The target was an RNA-processing protein from an Altiarchaeales archaeon.

Target sequence: MQYISIPEERLGVLLKSKREIENKTGTKITVQDTQVSIDGDALNEWIARDIVEAIGSGFEPNIALTLLNENQIFELISIKDFSTSKKDFERRKSRIIGTKGKVIRNLERLTQTKIRVHDKTVGIIGSHEDVHLAKEAILSILSGSKHSTAYRMIEKELKRRELFEF

Starting minibinder: MKISPSIIFRFIKKLEFMFERYGNEQAKEDLKAFLEELEKMVKKSKDEEERKELKKLIEYIKKILK

The predicted pose of the binder on its target:
């Protein structure tokens, strides 16, 4: 059995999808306040945990459920880990979102990933290579690099991939 | 639901990190449970390639736990 906490404002979304997650993972999910318990075979518990954690980080259930596919992975980045104060945290969070969410949309487009920022975290879902690339770009921006530097890094890597794929 | 060996390996790596870096006893117990589940999957598998991959995962967990 595993225990995980998710933000209170995400509990409603989880509860609406709870039965579908249970059916597809072969687990039993119980919600008490903000604590989510997951019970089943150990391997199934970990898959269900990824899906629940993705929902808690801001992903729609239909996107979180794609983690049942072997080609999809989920990565979670703590914005707070880069921050020295609440003011610094809000500044770094704002840099990742961008004006009207433009930075997130650019990263999603360039890397072919789904990215959500919720509360204190950035979640990334996509293929292993794409998520790794998106994660590197996000970590660069969180560390203080210019957005244009992160975008050029992505574009350079994508050109390298095209050369090897034909 | 059938879980691919590549997904299983990713969770083994996550548990290895939690166990070795933080001494997390729950991660150790989960690795033992994975070992038991993997051994059952090997017995049920009719695909020789899948069995080889599952056996590699079993050996990997055993190294972590020794």
């Amino acid at each position: 059995m595993q225990y995980i906490s998710i933000p209170e404002e995400r509990l409603g979304v989880l509860l609406k999808s709870k039965r579908e997650i249970e059916n597809k993972t072969g687990t039993k999910i119980t919600v008490q306040d903000t604590q989510v318990s997951i019970d089943g075979d150990a391997l199934n518990e970990w898959i269900a945990r990824d899906i629940v954690e993705a929902i808690g980080s801001g992903f729609e259930p239909n996107i979180a459920l794609t983690l049942l596919n072997e080609n999809q992975i989920f990565e979670l980045i703590s914005i707070k880990d880069f921050s020295t104060s609440k003011k610094d945290f809000e500044r770094r969070k704002s840099r990742i979102i961008g004006t009207k969410g433009k930075v997130i949309r650019n990263l999603e487009r360039l890397t072919q990933t789904k990215i959500r920022v919720h509360d204190k975290t950035v979640g990334i879902i996509g293929s292993h290579e794409d998520v790794h690339l998106a994660k590197e770009a996000i970590l660069s921006i969180l560390s203080g690099s210019k957005h244009s530097t992160a975008y050029r890094m992505i574009e350079k890597e994508l050109k390298r991939r095209e050369l090897f794929e034909f | 639901m059938k879980i691919s060996p590549s997904i299983i390996f990713r969770f083994i790596k996550k548990l290895e990190f939690m166990f070795e870096r933080y001494g997390n006893e729950q991660a150790k117990e989960d690795l033992k449970a994975f070992l038991e589940e993997l051994e059952k999957m090997v017995k049920k598998s009719k695909d020789e390639e899948e069995r080889k991959e599952l056996k590699k995962l079993i050996e990997y967990i055993k190294k972590i736990l020794k």

Every structure and binding outcome described here was predicted by computer, and none was measured.

The first candidate combined p.Ile3Arg and p.Lys14Glu. The binder's loop residue Ile3 had rested on target Leu43 and Ile47, while Lys14, in its first helix, touched target Trp46 and formed a salt bridge with Asp50. Computed binding went down, and no reliable pose emerged. A charge against hydrophobic side chains and an acid facing Asp50 were both plausible causes.

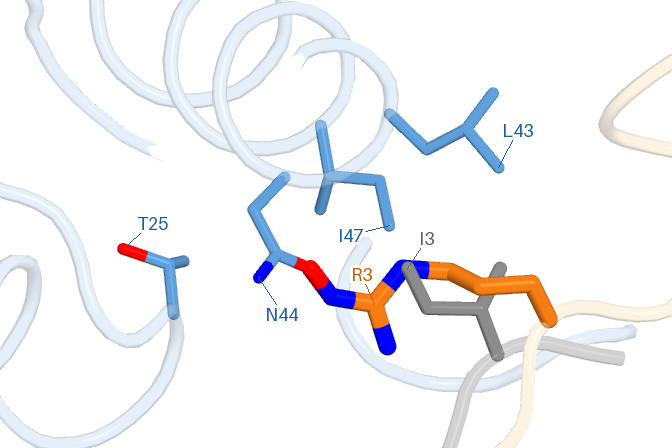
Replacement p.Ile3Arg, old side chain gray and new orange, with target Leu43 and Ile47 in blue. Throughout, dashed lines are the polar contacts of just the one model drawn; the text counts only contacts that most of the models share.

The starting design remained the incumbent and received p.Ser4Ile and p.Lys14Asn. Its loop residue Ser4 had hydrogen-bonded to target Glu70, and its Lys14 had paired with target Asp50. Computed binding fell, leaving the placement uncertain, perhaps because neither polar interaction could be reproduced.

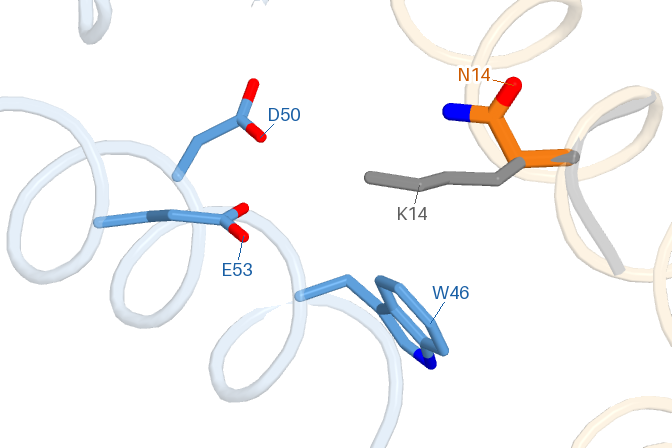
Replacement p.Lys14Asn, overlaid on the earlier pose, near target Trp46 and Asp50.

Next came p.Ser4Lys and p.Ile8Leu, altering the serine bonded to target Glu70 and a first-helix isoleucine touching target Leu43. Computed binding went down. No trustworthy contacts were available to explain it, although lysine might have seemed suited to a glutamate neighbour.

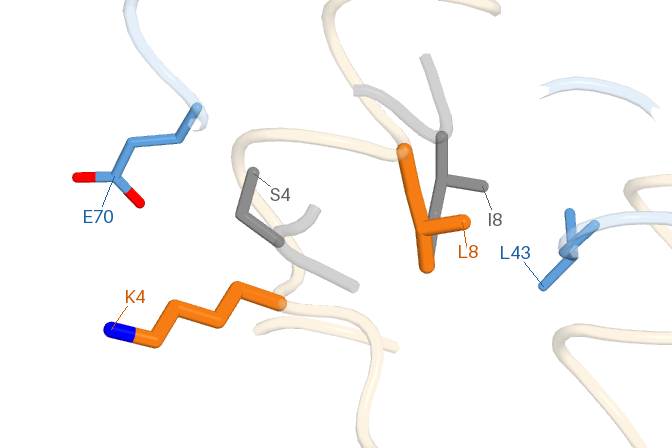
Replacements p.Ile8Leu and p.Ser4Lys with target Leu43 and Glu70.

Another candidate carried p.Met1Asp and p.Arg10Ile. Binder Met1 had lain against target Ile47 and Leu68, and binder Arg10 against target Ile73. The pair lowered computed binding and gave no dependable pose. Aspartate may have suited the hydrophobic surface poorly, or isoleucine may have lacked arginine's reach.

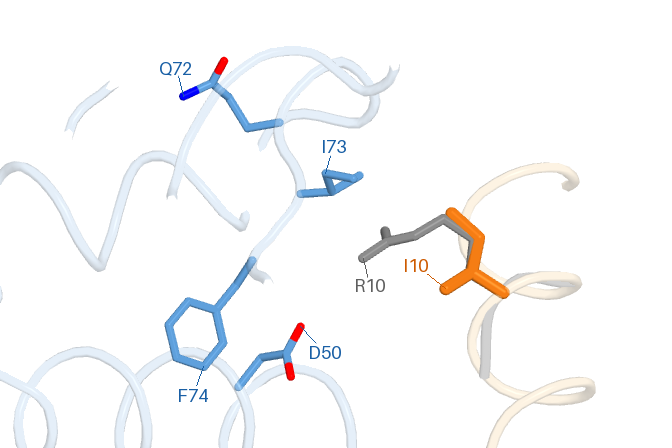
Replacement p.Arg10Ile, overlaid on the earlier pose, near target Asp50 and Ile73.

Replacements p.Met1Gly and p.Ile7Arg changed that same methionine and a first-helix residue touching target Ile47 and Glu70. Computed binding stayed about level, and the incumbent stood. The glycine made no lasting contact, but the arginine bridged to target Asp50 and bonded to the Leu67 backbone, while binder Asp30 gained a hydrogen bond to target Gln2. Polar gains possibly offset lost packing.

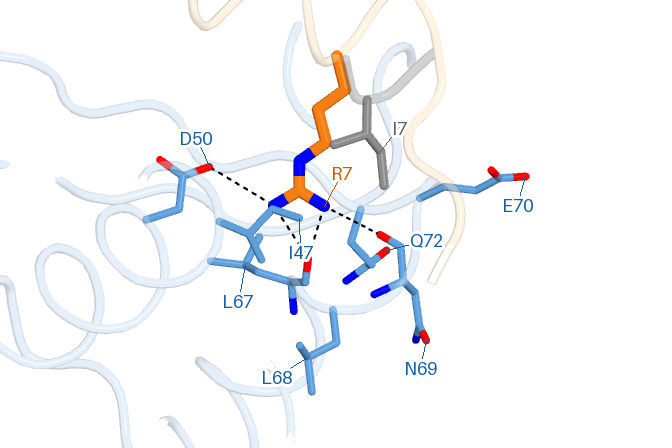
Replacement p.Ile7Arg among target Ile47, Asp50, Leu67 and Glu70.

Then came p.Phe11Leu, in the first helix, where phenylalanine had contacted target Trp46, Ile47 and Asp50. Computed binding went up, making this candidate the incumbent. Leucine kept the two hydrophobic partners and left the aspartate. Binder Met1 now reached target Thr25, binder Met18 met target Trp46, and binder Arg10 bonded to the target's Leu67 backbone. The smaller side chain probably let its neighbours settle closer.

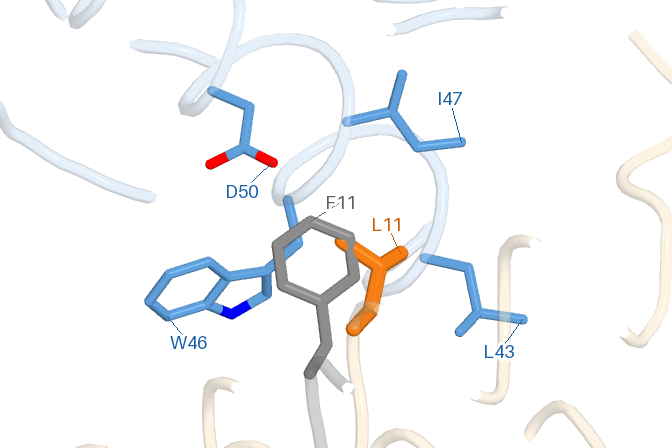
Replacement p.Phe11Leu beside target Trp46, Ile47 and Asp50.

On that background, p.Ser6Asp accompanied p.Arg10Lys in the first helix. The serine had hydrogen-bonded to target Glu70; the arginine had engaged target Asp50, Ile73 and the backbones of Leu67 and Gln72. Computed binding dropped sharply, without a credible pose. Aspartate may have repelled Glu70, and lysine offered fewer hydrogen-bond donors than arginine.

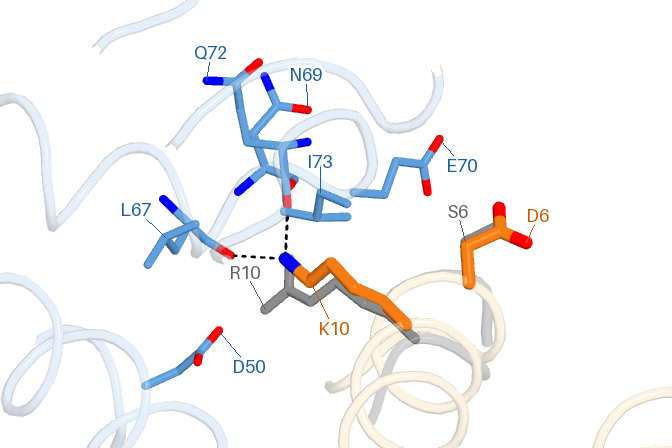
Replacements p.Arg10Lys and p.Ser6Asp with target Asp50, Leu67, Glu70 and Gln72.

In the second helix, p.Phe34His was paired with p.Met41Phe. Binder Phe34 had covered target Ala42, Leu43 and Trp46, whereas binder Met41 only grazed Leu43. Computed binding went far down, and the binder could not be placed reliably. A more polar ring on that hydrophobic patch was one suspect, and crowding by the new phenylalanine another.

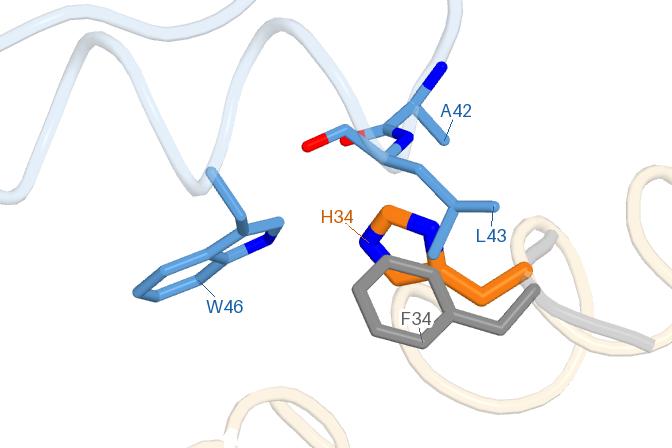
Replacement p.Phe34His, overlaid on the earlier pose, near target Ala42, Leu43 and Trp46.

The next candidate joined p.Lys14Arg to p.Glu37His. The lysine had touched target Trp46 and bridged to Asp50 and Glu53. The second-helix glutamate had bonded to the target backbone at Ala42 and Leu43, close to the like-charged Asp41. A steep fall in computed binding followed, with the pose unresolved. Both interaction networks may have depended on side-chain shape.

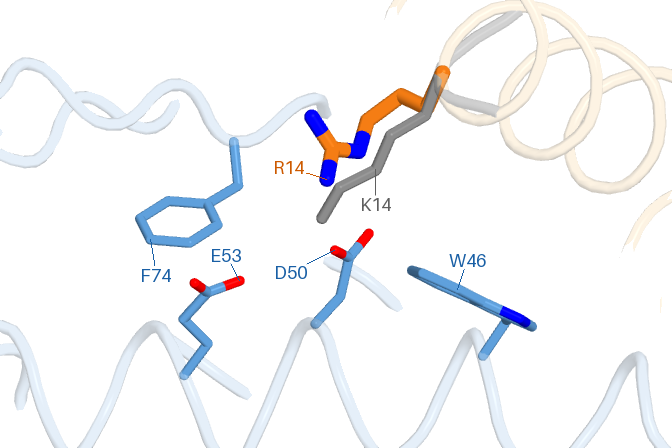
Replacement p.Lys14Arg, overlaid on the earlier pose, near target Trp46, Asp50 and Glu53.

Replacement p.Lys14Arg returned with p.Ile3Thr, changing that bridging lysine and the isoleucine lying on target Leu43, Asn44 and Ile47. Again computed binding fell heavily, and no clear arrangement emerged. Threonine offered less hydrophobic surface, though its effect could not be separated from the arginine's.

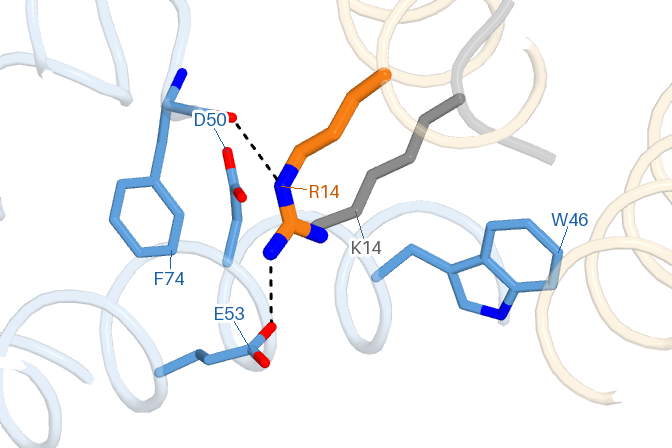
Replacement p.Lys14Arg with target Trp46, Asp50, Glu53 and Phe74.

With p.Leu11Ser and p.Glu37Leu, a candidate altered the leucine on target Trp46 and Ile47 and the glutamate bonded to the target's Ala42 and Leu43 backbone. Computed binding plunged, leaving no convincing pose. Serine presumably gave up hydrophobic packing, while leucine's side chain could not make those hydrogen bonds.

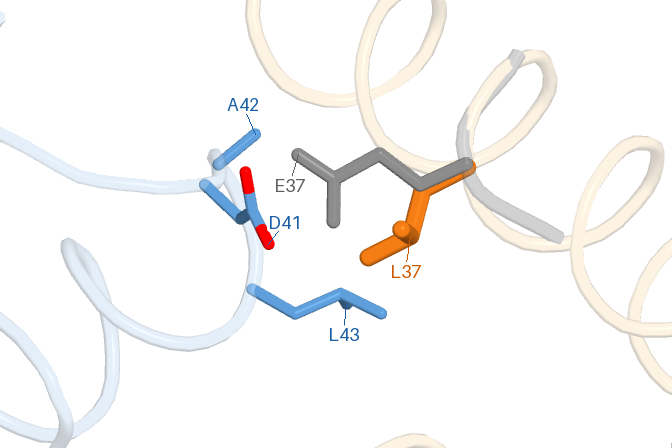
Replacement p.Glu37Leu, overlaid on the earlier pose, near target Asp41, Ala42 and Leu43.

Next were p.Ile7Met and p.Glu37Gln. The isoleucine had touched target Ile47, Asn69 and Glu70, and the glutamate had held the target backbone beside Asp41. Computed binding went up greatly, and this became the incumbent. Methionine retained Ile47 and Glu70; glutamine kept both backbone bonds and added one to target Asn44. Binder Met1 also reached Asn44, while binder Arg10 traded its salt bridge and backbone bonds for a bond to the target's Glu70 backbone. Removing repulsion while preserving hydrogen bonds was a likely benefit, but neither replacement was tested alone.

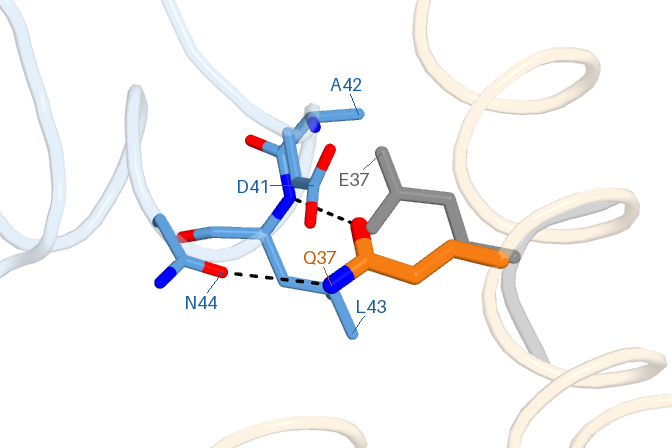
Replacement p.Glu37Gln beside target Asp41, Ala42, Leu43 and Asn44.

The new incumbent received p.Ile8Pro and p.Phe34Tyr. Both original residues had contacted target Leu43, the phenylalanine also meeting Ala42 and Trp46. Computed binding sank steeply, with no reliable placement. Proline may have distorted the first helix, and tyrosine's hydroxyl may have fitted poorly.

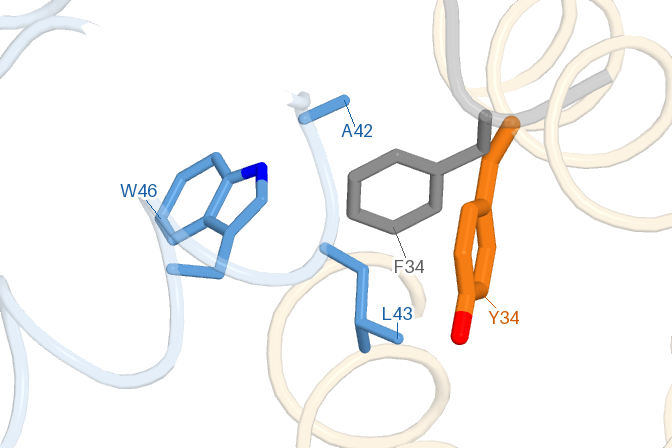
Replacement p.Phe34Tyr with target Ala42, Leu43 and Trp46.

A single replacement, p.Leu15Phe, changed a first-helix residue resting on target Trp46. It sent computed binding far down. The new ring still touched Trp46, and binder Arg10 regained the target's Gln72 backbone, but binder Met1, Ser4 and Lys14 lost packing against target Asn44, Glu70 and Trp46, respectively. The extra bulk probably shifted the helix.

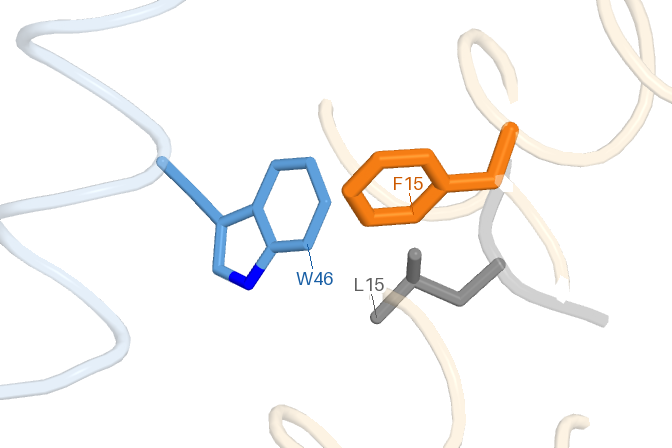
Replacement p.Leu15Phe beside target Trp46.

Replacements p.Asp30Arg and p.Gln37Asn followed in the second helix. The aspartate had hydrogen-bonded to target Trp46, and the glutamine to target Ala42, Leu43 and Asn44. Computed binding dropped a long way, and the pose was uncertain. Asparagine may have been too short, and arginine could not accept a hydrogen bond as aspartate could.

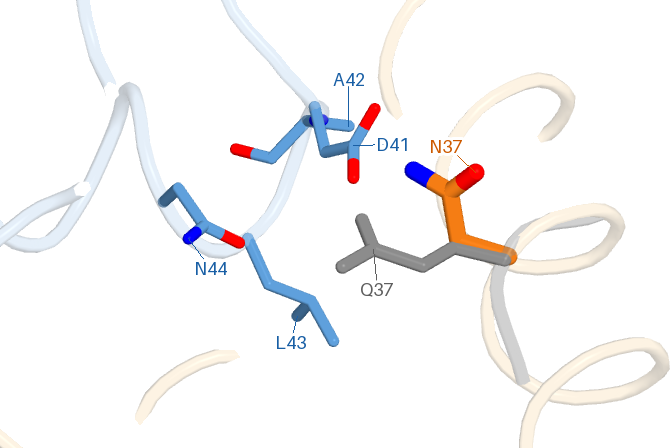
Replacement p.Gln37Asn, overlaid on the earlier pose, near target Ala42, Leu43 and Asn44.

Another candidate carried only p.Ile3Val, at the loop position touching target Leu43 and Ile47. Computed binding went down sharply. Valine retained only Ile47, and binder Gln37 lost its bond to target Asn44. One extra carbon apparently helped seat more than the loop itself.

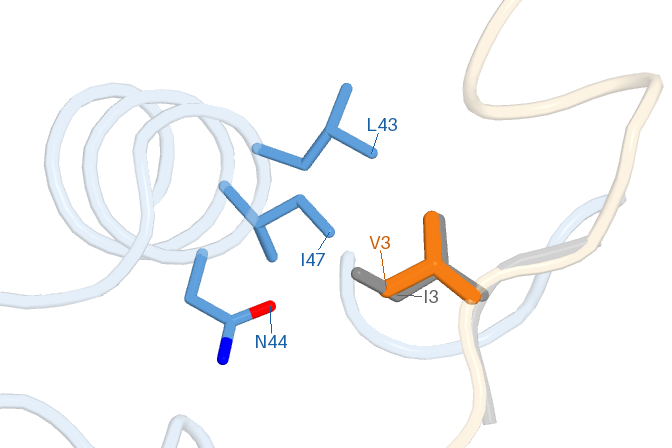
Replacement p.Ile3Val with target Leu43, Asn44 and Ile47.

Then p.Ile3Leu and p.Ile8Ala changed two isoleucines on target Leu43, the first also touching Ile47. The fall in computed binding was large. Yet both new residues kept those partners, binder Leu11 gained contact with both, and binder Leu38 reached Leu43. The contacts did not explain the loss.

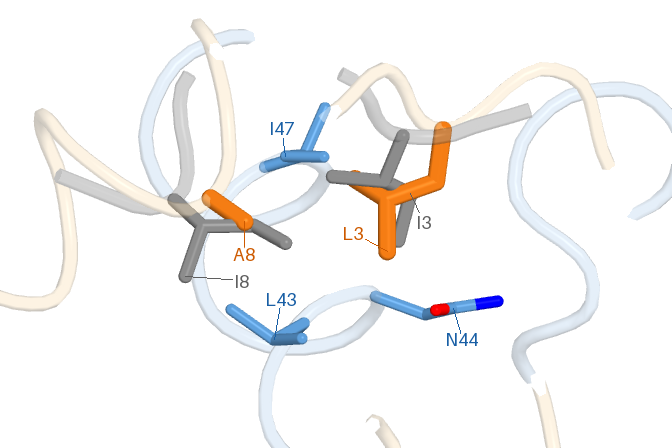
Replacements p.Ile3Leu and p.Ile8Ala near target Leu43, Asn44 and Ile47.

The next candidate combined p.Ser6Lys and p.Lys40Arg. The serine had hydrogen-bonded to target Glu70, while the second-helix lysine had no consistent partner. Computed binding rose, and both replacements were kept. Binder Lys6 lay along Glu70 and bonded to target Asn71, and binder Arg40 formed a salt bridge with target Asp41. Contact with target Asn44 passed from binder Met1 to Ile3. Positive groups near two target acids plausibly helped, though their shares remained unknown.

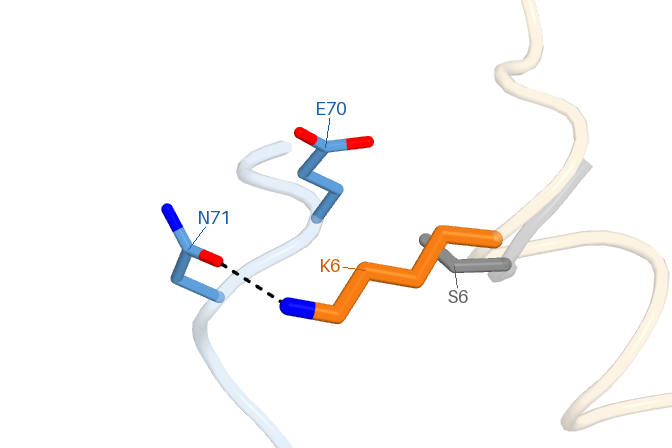
Replacement p.Ser6Lys beside target Glu70 and Asn71.

That candidate was the best overall, carrying p.Ser6Lys, p.Ile7Met, p.Phe11Leu, p.Glu37Gln and p.Lys40Arg. Its computed binding stood far above the start, and its interface was confidently predicted.

Final sequence: MKISPKMIFRLIKKLEFMFERYGNEQAKEDLKAFLEQLERMVKKSKDEEERKELKKLIEYIKKILK

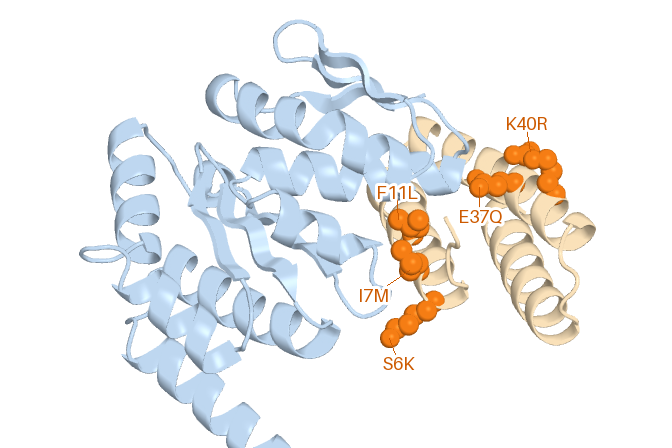
The final complex, target pale blue and binder pale orange, with side chains changed from the start as orange spheres.

The predictions favored a closely fitted hydrophobic face over target Leu43, Trp46 and Ile47, supplied by binder Met1, Ile3, Met7, Ile8, Leu11, Leu15, Met18 and Phe34. Single replacements gave the clearest preferences: leucine over phenylalanine at binder positions 11 and 15, and isoleucine over valine at 3.

Around that face, they favored matched polar partners, although this evidence came from paired replacements. Neutral binder Gln37 held the target backbone and Asn44; binder Lys14 and Arg40 paired with target Asp50 and Asp41; binder Ser4, Lys6 and Arg10 gathered around target Glu70; and binder Asp30 bonded to target Trp46. The predictions argued against acids facing the target's acids, proline in the first helix, and polar substitutes at binder positions 3, 11 and 34.